Substitutions in a Nanobody Against CheD

The target is the chemoreceptor glutamine deamidase CheD from Cytophagales.

Target sequence: MRTHVLNIGEVKTDATPSIFTCFGLGSCIGLFVQDRATGISGGAHILLPEDVKANAKDGKCYNVKDALERLFMHFIRGGSTLDTLRAKFVGGANIITASGNVGEKNIRSVIDHLVAHRIFIAALDVGGSSSRTAHFHSCTSELRVRTAENNQYKIF

Starting nanobody, numbered sequentially along the chain: QVQLVESGGGLVQAGGSLRLSCAASGATISTFLMTWFRQAPGKEREFVAAVIGAGGTTTYLPSVKGRFTISRDNAKNTVYLQMSSLKPEDTAVYYCGGKDSSSPLSFFGGGYWGQGTQVTVSS

Predicted structure:
Amino acid sequence: MRTHVLNIGEVKTDATPSIFTCFGLGSCIGLFVQDRATGISGGAHILLPEDVKANAKDGKCYNVKDALERLFMHFIRGGSTLDTLRAKFVGGANIITASGNVGEKNIRSVIDHLVAHRIFIAALDVGGSSSRTAHFHSCTSELRVRTAENNQYKIF
Amino acid sequence: QVQLVESGGGLVQAGGSLRLSCAASGATISTFLMTWFRQAPGKEREFVAAVIGAGGTTTYLPSVKGRFTISRDNAKNTVYLQMSSLKPEDTAVYYCGGKDSSSPLSFFGGGYWGQGTQVTVSS
Repeated sequence: MRTHVLNIGEVKTDATPSIFTCFGLGSCIGLFVQDRATGISGGAHILLPEDVKANAKDGKCYNVKDALERLFMHFIRGGSTLDTLRAKFVGGANIITASGNVGEKNIRSVIDHLVAHRIFIAALDVGGSSSRTAHFHSCTSELRVRTAENNQYKIF
Repeated sequence: QVQLVESGGGLVQAGGSLRLSCAASGATISTFLMTWFRQAPGKEREFVAAVIGAGGTTTYLPSVKGRFTISRDNAKNTVYLQMSSLKPEDTAVYYCGGKDSSSPLSFFGGGYWGQGTQVTVSS
């Protein structure tokens, strides 16, 4: 089974059974999208709530808008009609209290864009003050999440 | 044991208003992410609104923005959905959901969910 590690700003898709992994999700969001009709899955590691001035010349997608556009392009090319997409996402913690509500802004931005595109929000594990590691298993559609303080995975 | 109980649903004519309540017991919800989802017959559940945390940041389904308002009353441990300018397409069962910082929210067993309240908007 193929494993895709998603570094910050990376977007990856796979039409075959895969594991998509995000390490070190503090205020960042790990976003996982699956098309139930085609079985195509993808993931993104999002850093910023929204930054229209961001210059991502390195080909990376740092906000949810760019990440979703990249995911949709791959889904359409794989035969998706985008009508049966489901998402699970994780992160958006408040790790540094002096930095304001970056995690909360990320959570809002992800929700706003998912609902604008009519993507079903199937599960989320967001907020708090702990960094998370997430593994999305496309075969089972399970999102497995642990925090730095607890080595036992929550599965949803 | 945390329980969420919805109330305030009913039959209303298009253009009318309703206020849904979600009363929580067994935990204090002042820092929870609290959300409303709805499900129309033959459709999957659809996100409606959320209040994300103690800071009170809110977000809405675009088709209800400006018509619906989510709010949290910490003294009553209750979340509200004030609905106005109701349309027939708002007809659904409305579910209240919530999570603390240590748990996920999932329709398949994660977080806390109410049993729903029916809203019917007639033309």

Every structure and outcome here is a computational prediction, and none comes from an assay.

Variant 1. Problem: With the starting nanobody as the template, we change serine 30 to lysine in CDR1, and lysine 99 to isoleucine and proline 104 to glutamate in CDR3. Ser30 has no steady contact. Lys99 lies against target Leu124 and hydrogen-bonds to the backbone of Val126, while Pro104 rests on target Asp125 and Phe156. Which direction does predicted binding move? Solution: Sharply downward, with no reliable pose. Isoleucine cannot make a side-chain hydrogen bond, and glutamate may be repelled by Asp125, but we cannot single out a cause among three substitutions.

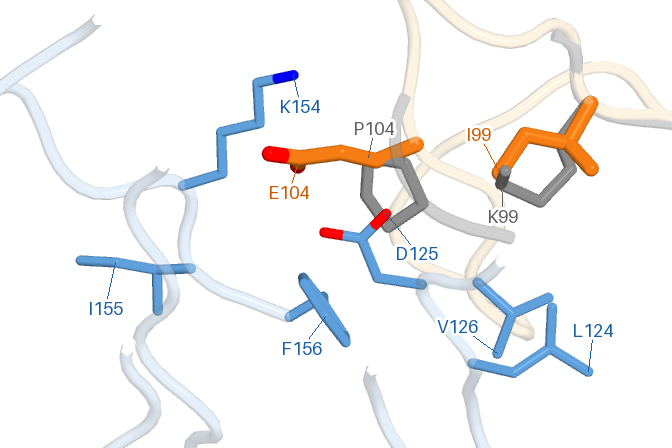
Proline 104 to glutamate and lysine 99 to isoleucine, overlaid on the template's pose near target Leu124, Asp125, Val126 and Phe156, with old side chains gray, new ones orange and target residues blue. In every panel, a dashed line is a polar contact in that particular model; some don't hold up in repeat predictions, and the text doesn't count them.

Variant 2. Problem: We change isoleucine 52 to proline, lysine 99 to asparagine and serine 101 to tyrosine. Ile52, in CDR2, sits on target helix residues Glu104, Ile107 and Arg108. Lys99 meets target Leu124 and Val126, and Ser101 grazes target Gly128 and Arg132. Is the nanobody predicted to bind more or less avidly? Solution: Far less avidly, it seems, and it finds no convincing placement. Proline might distort CDR2, asparagine might fall short, or tyrosine might crowd its neighbors.

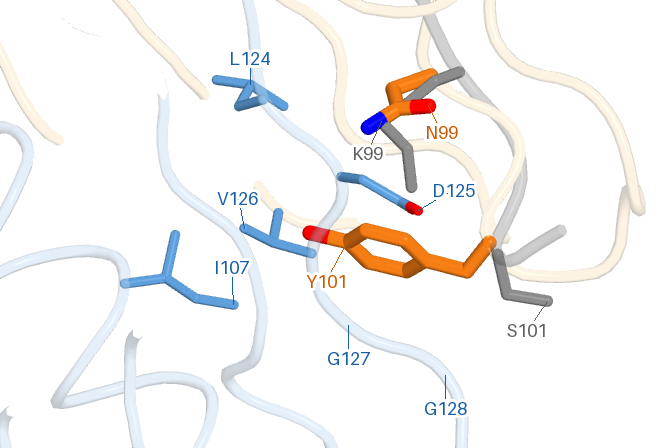
Serine 101 to tyrosine and lysine 99 to asparagine, overlaid on the template's pose beside target Leu124 through Gly128.

Variant 3. Problem: Ser106, in CDR3, only brushes target Ala122, Ala123 and Phe156. Tell me whether serine 106 to alanine leaves predicted binding better or worse than the template's. Solution: Much worse, with no dependable pose. Such faint contacts do not explain the loss. Perhaps the hydroxyl helps the loop hold its shape.

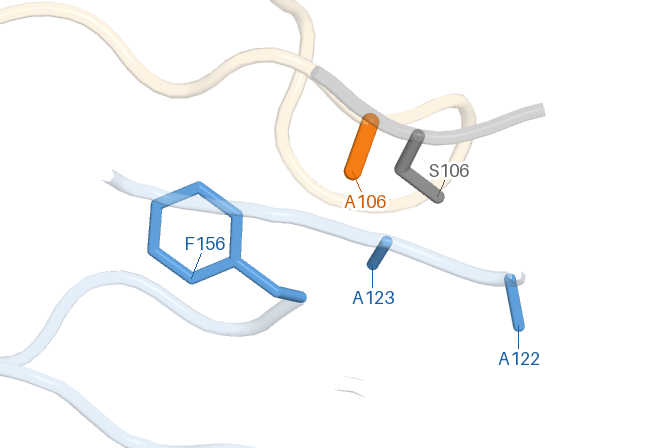
Serine 106 to alanine, with target Ala122, Ala123 and Phe156.

Variant 4. Problem: We change alanine 54 to proline in CDR2, where alanine just reaches target Glu104. Claim: the variant and the template are predicted to bind about equally. True or false? Solution: False; the variant is predicted to bind better and becomes the template. Proline touches Glu104 just as lightly, so contacts offer no explanation. Its ring restricts the backbone and may steady the loop in a useful shape.

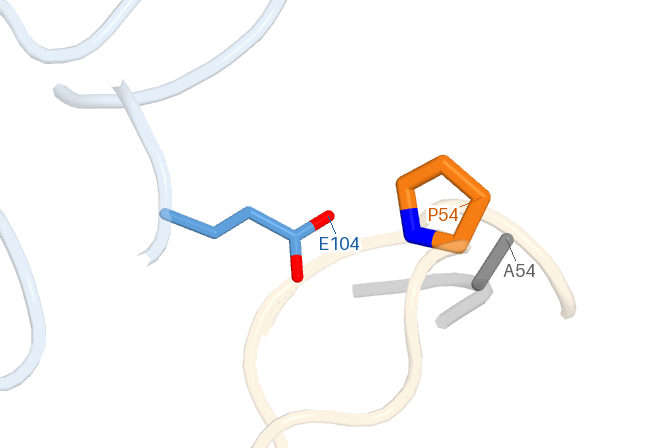
Alanine 54 to proline, beside target Glu104.

Variant 5. Problem: Ser103, in CDR3, skims target Asp125 and Lys154. What is serine 103 to threonine likely to do to binding? Solution: Likely enhance it, so threonine joins Pro54 in the template. The contacts remain marginal. Threonine keeps the hydroxyl and adds a branch near the backbone, which could limit loop motion.

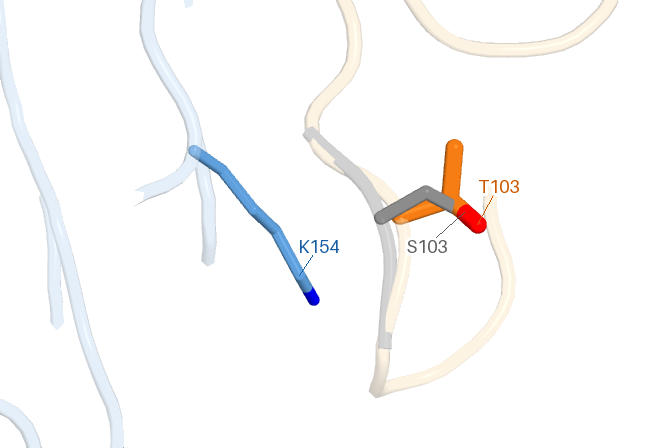
Serine 103 to threonine, near target Lys154.

Variant 6. Problem: Thr57, in CDR2, hydrogen-bonds to target Glu104 and leans on Arg108. Is threonine 57 to tyrosine predicted to improve binding, or is it a liability? Solution: Neither; it is computed to be neutral, and threonine stays. The ring spreads across target Asn101, Glu104, Lys105 and Arg108, but the hydrogen bond disappears. The broader contact plausibly just makes up for the lost bond.

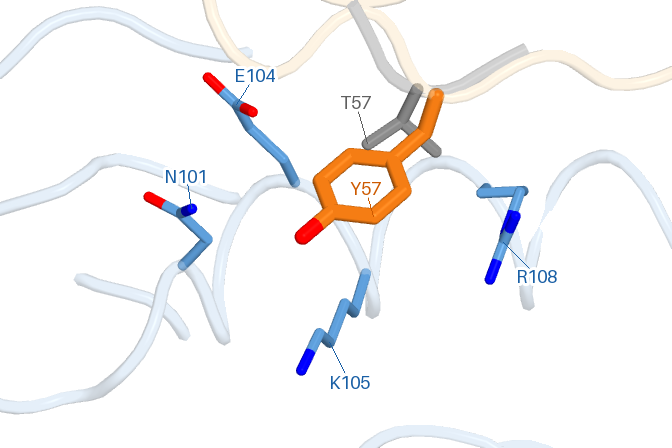
Threonine 57 to tyrosine, with target Asn101, Glu104, Lys105 and Arg108.

Variant 7. Problem: Leu105, in CDR3, meets target strand residue Leu124 in two ways, through a hydrogen bond between backbones and through side-chain packing. Which direction does modelled binding move with leucine 105 to glutamate? Solution: Steeply downward, and the pose becomes uncertain. Glutamate could in principle make the same backbone bond, so the likely trouble is replacing a hydrophobic partner for Leu124 with a charge.

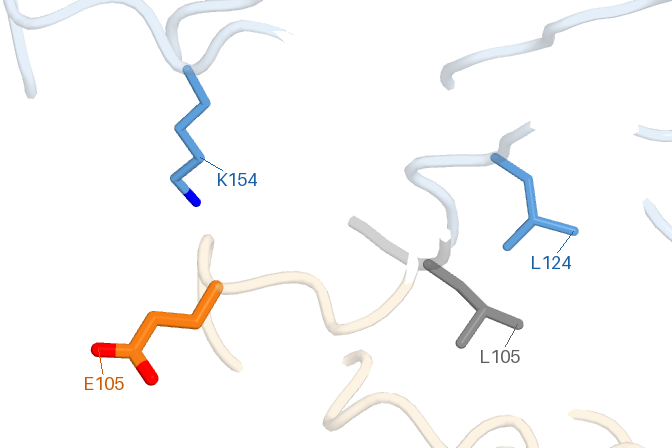
Leucine 105 to glutamate, overlaid on the template's pose near target Leu124 and Lys154.

Variant 8. Problem: In the current template, Lys99 lies along target Leu124 and Asp125, forms a salt bridge with Asp125 and hydrogen-bonds to the Val126 backbone. It also sits near the like charge of target Arg132. After lysine 99 to leucine, is binding expected to be more or less avid? Solution: Less avid, it seems, so lysine stays. Leucine keeps only the packing against Leu124, and binder Ser101 loses a backbone hydrogen bond to Arg132. Removing the charge repulsion apparently does not repay the loss of the polar bonds.

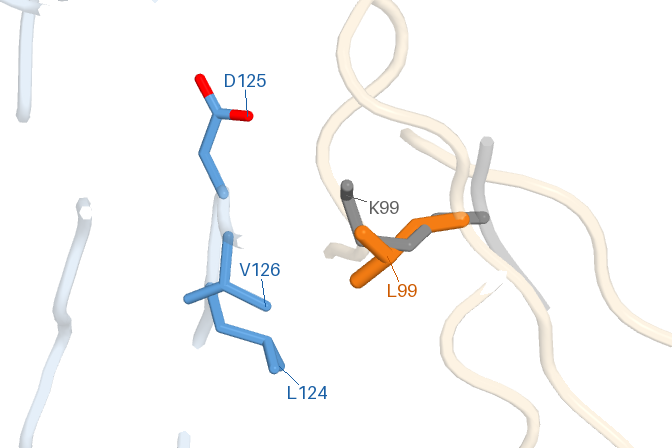
Lysine 99 to leucine, with target Leu124, Asp125 and Val126.

Variant 9. Problem: Phe107, in CDR3, rests against target loop residue Phe120. Tell me whether phenylalanine 107 to tyrosine makes predicted binding better or worse. Solution: Worse, and the substitution is dropped. Tyrosine still meets Phe120, so no lost contact accounts for this. Its hydroxyl may be giving up water without finding a partner.

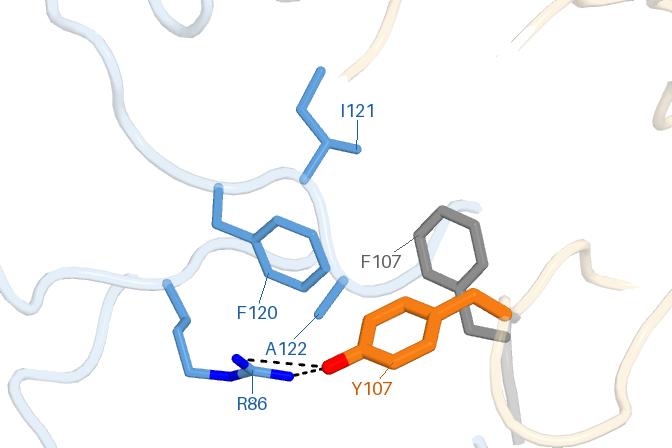
Phenylalanine 107 to tyrosine, with target Arg86, Phe120, Ile121 and Ala122.

Variant 10. Problem: We change proline 104 to tyrosine, where proline sits on target Asp125 and Phe156. Claim: the variant and the template bind about equally in the model. True or false? Solution: True, about equally, so proline stays. Tyrosine covers the same two residues. Meanwhile binder Lys99 loses its packing on target Leu124, and binder Ser101 and Ser102 lose backbone hydrogen bonds to target Arg132 and Lys154. The larger ring may compensate, or those contacts may matter little.

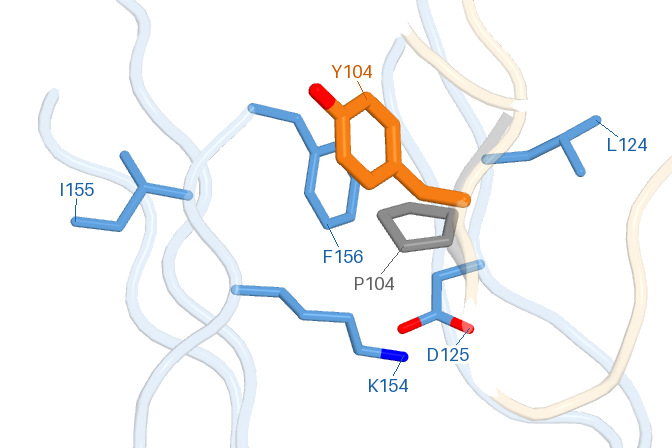
Proline 104 to tyrosine, with target Leu124, Asp125, Lys154 and Phe156.

Variant 11. Problem: We return to Leu105, with its backbone bond and packing against target Leu124. What is leucine 105 to asparagine likely to do to binding? Solution: Likely diminish it greatly, leaving no trustworthy pose. Asparagine is uncharged and not far from leucine in size, which suggests that the position needs hydrophobic character and that avoiding a charge is not enough.

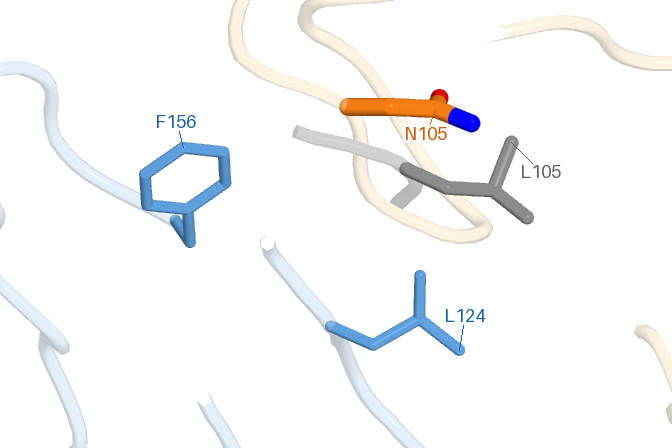
Leucine 105 to asparagine, near target Leu124 and Phe156.

Variant 12. Problem: We change serine 102 to glutamine, leucine 105 to glutamate and serine 106 to histidine. The Ser102 backbone bonds to target Lys154, Leu105 pairs with target Leu124, and Ser106 grazes target Ala122, Ala123 and Phe156. Does this combination improve predicted binding, or is it a liability? Solution: It is a severe predicted liability, with no settled pose. Glutamate at binder position 105 does as much alone, so we learn only that the other two substitutions do not rescue it.

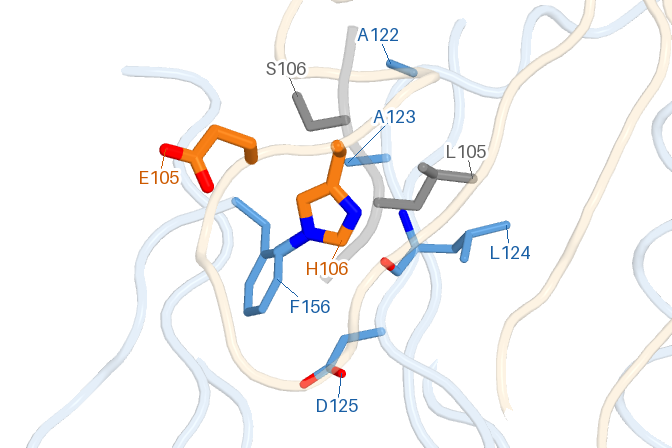
Serine 106 to histidine and leucine 105 to glutamate, with target Ala122 through Asp125 and Phe156.

Variant 13. Problem: Leu33, in CDR1, hardly reaches target Ile107, Leu124 and Val126. Which direction does computed binding move with leucine 33 to phenylalanine? Solution: Upward, and Phe33 enters the template. The ring packs against target Ile111 on the helix and Leu124 and Val126 on the strand, probably filling a hydrophobic space that leucine leaves partly empty. Elsewhere, binder Thr57 gains packing on target Glu104, while Lys99 comes away from Leu124.

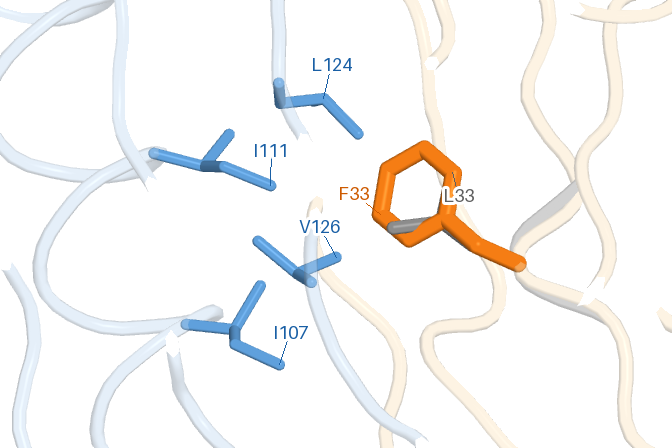
Leucine 33 to phenylalanine, with target Ile107, Ile111, Leu124 and Val126.

Variant 14. Problem: Pro104 now contacts target Asp125, Lys154 and Phe156. After proline 104 to valine, is the nanobody predicted to bind more or less avidly? Solution: Apparently neither, and the template stands. Valine touches the same three residues, although binder Ser101 and Ser102 again lose their backbone bonds to the target. Taken with the tyrosine result, this suggests that the position supplies packing surface without needing proline's particular shape.

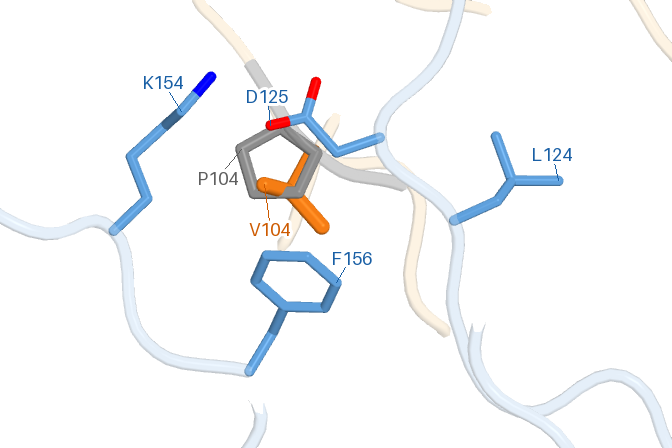
Proline 104 to valine, with target Leu124, Asp125, Lys154 and Phe156.

Variant 15. Problem: Leu105 still bonds to and packs against target Leu124. Tell me whether leucine 105 to glycine leaves modelled binding better or worse. Solution: Far worse, without a credible pose. Glycine adds no polar side chain, but it removes the packing and loosens the backbone. What it shares with glutamate and asparagine is the loss of leucine's hydrophobic bulk, the likeliest common cause.

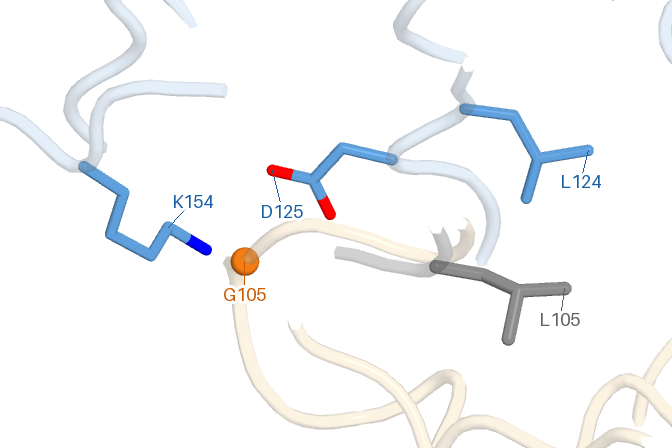
Leucine 105 to glycine, overlaid on the template's pose near target Leu124, Asp125 and Lys154.

Variant 16. Problem: We change isoleucine 52 to phenylalanine, where isoleucine lies on target Glu104, Ile107 and Arg108. Claim: predicted binding is about equal to the template's. True or false? Solution: True, so isoleucine stays. The ring meets the same three residues. Binder Gly55 loses its backbone bond to target Glu104, Thr57 loses its packing there, and Ser101 loses its bond to target Arg132. This helix surface seems to tolerate extra bulk without rewarding it.

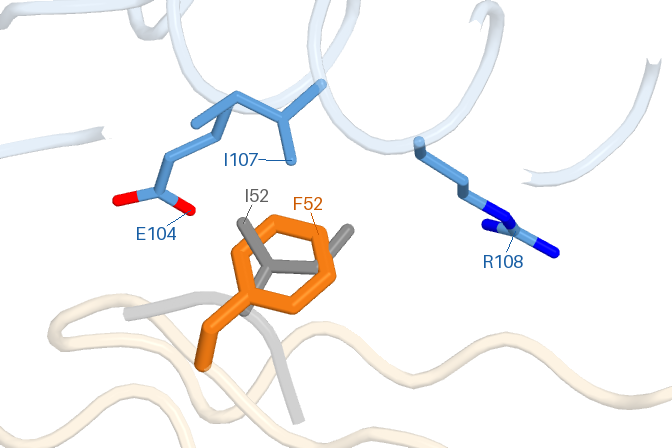
Isoleucine 52 to phenylalanine, with target Glu104, Ile107 and Arg108.

Variant 17. Problem: We change threonine 58 to isoleucine, lysine 99 to glutamine and phenylalanine 107 to valine. Thr58, in CDR2, brushes target Arg108. Lys99 has its salt bridge to target Asp125 and its bond to the Val126 backbone, with Arg132 close by. Phe107 rests on target Phe120. What are these substitutions likely to do to binding? Solution: Likely enhance it, and all three enter the template. Ile58 still only brushes Arg108. Gln99 packs on Leu124 and Asp125 and hydrogen-bonds to both Asp125 and the Val126 backbone, without placing a positive charge near Arg132. Val107 packs on Phe120 and Ala122 and forms a backbone-to-backbone bond with Ala122, perhaps because its smaller size lets the loop approach. Among other shifts, binder Phe33 now packs on target Ile107 and binder Glu44 on Phe120, while Ser101 replaces Ser102 in bonding to target Lys154. No single substitution can be given the credit.

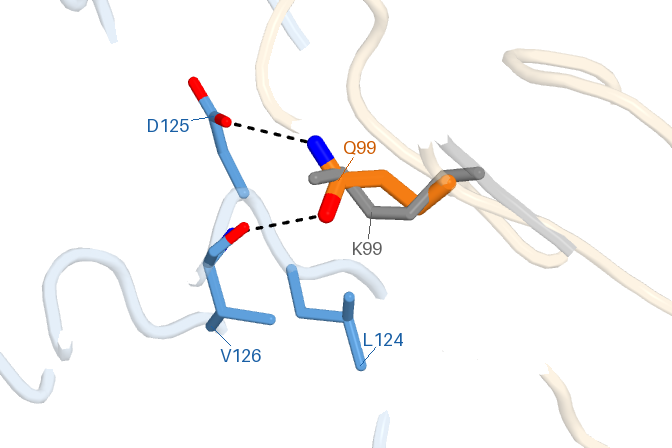
Lysine 99 to glutamine, with target Leu124, Asp125 and Val126.

Variant 18. Problem: We change phenylalanine 33 to proline, glycine 56 to aspartate and threonine 103 to tryptophan. Phe33 contacts target Ile107, Ile111, Leu124 and Val126. Gly56, in CDR2, grazes target Glu104, and Thr103 now has no steady contact. Does this set improve predicted binding, or is it a liability? Solution: It is a predicted liability, and the template stands. Pro33 reaches only Val126, Asp56 brings a negative charge near Glu104, and Trp103 finds no lasting partner. The lost hydrophobic packing is a plausible cause, though this variant does not isolate it.

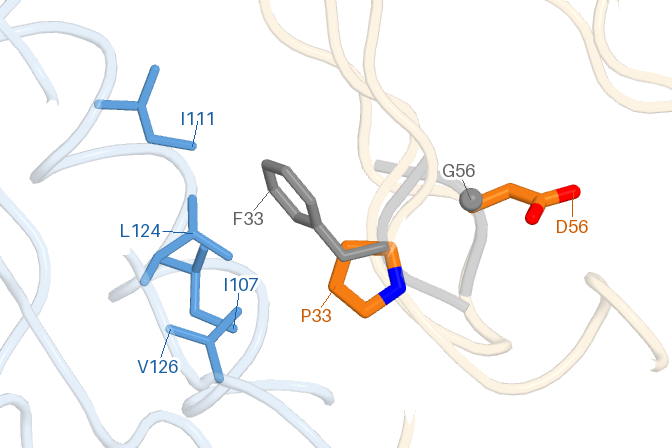
Phenylalanine 33 to proline and glycine 56 to aspartate, with target Ile107, Ile111, Leu124 and Val126.

The best design is variant 17, which carries Phe33, Pro54, Ile58, Gln99, Thr103 and Val107. It is predicted to bind far better than the starting nanobody, with a confidently modelled interface.

Final sequence: QVQLVESGGGLVQAGGSLRLSCAASGATISTFFMTWFRQAPGKEREFVAAVIGPGGTITYLPSVKGRFTISRDNAKNTVYLQMSSLKPEDTAVYYCGGQDSSTPLSVFGGGYWGQGTQVTVSS

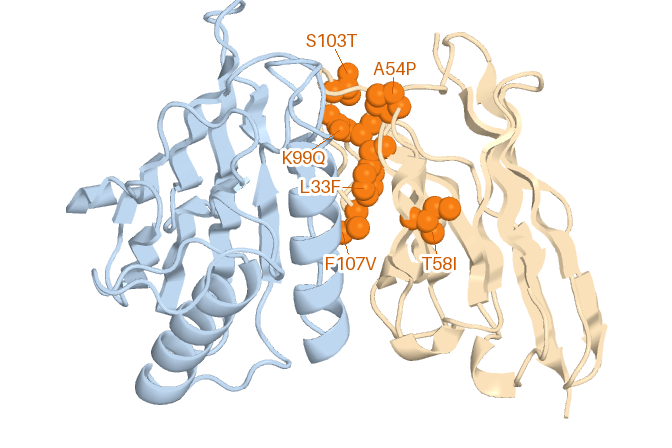
The whole final complex, with the target pale blue, the binder pale orange and the side chains that differ from the start as orange spheres.

What does CheD want from a binder? The predictions favor a CDR3 that runs along target Ala122 to Val126, with backbone bonds from binder Leu105 to Leu124 and from binder Val107 to Ala122. They favor leucine at binder position 105 and an aromatic ring at 33 to span the hydrophobic patch between helix and strand. Position 99 appears to need a long side chain that donates hydrogen bonds to target Asp125 and Val126, as glutamine does. Binder position 104 accepts proline, valine or tyrosine against target Phe156.

On the target helix, the predictions favor a hydrophobic side chain at binder position 52, with binder Thr57 and Thr59 bonding to target Glu104 and Asp112. Framework residues, never varied here, complete the interface: Phe47 and Pro62 cover target Val115, and Glu44 forms a salt bridge with target Arg86. Binder Pro54 and Thr103 are favored despite little contact, possibly through loop shape.

The predictions disfavor polar residues or glycine at binder position 105, leucine at 99, tyrosine at 107 and alanine at 106. Extra bulk at 52, 57 or 104 brings no predicted gain.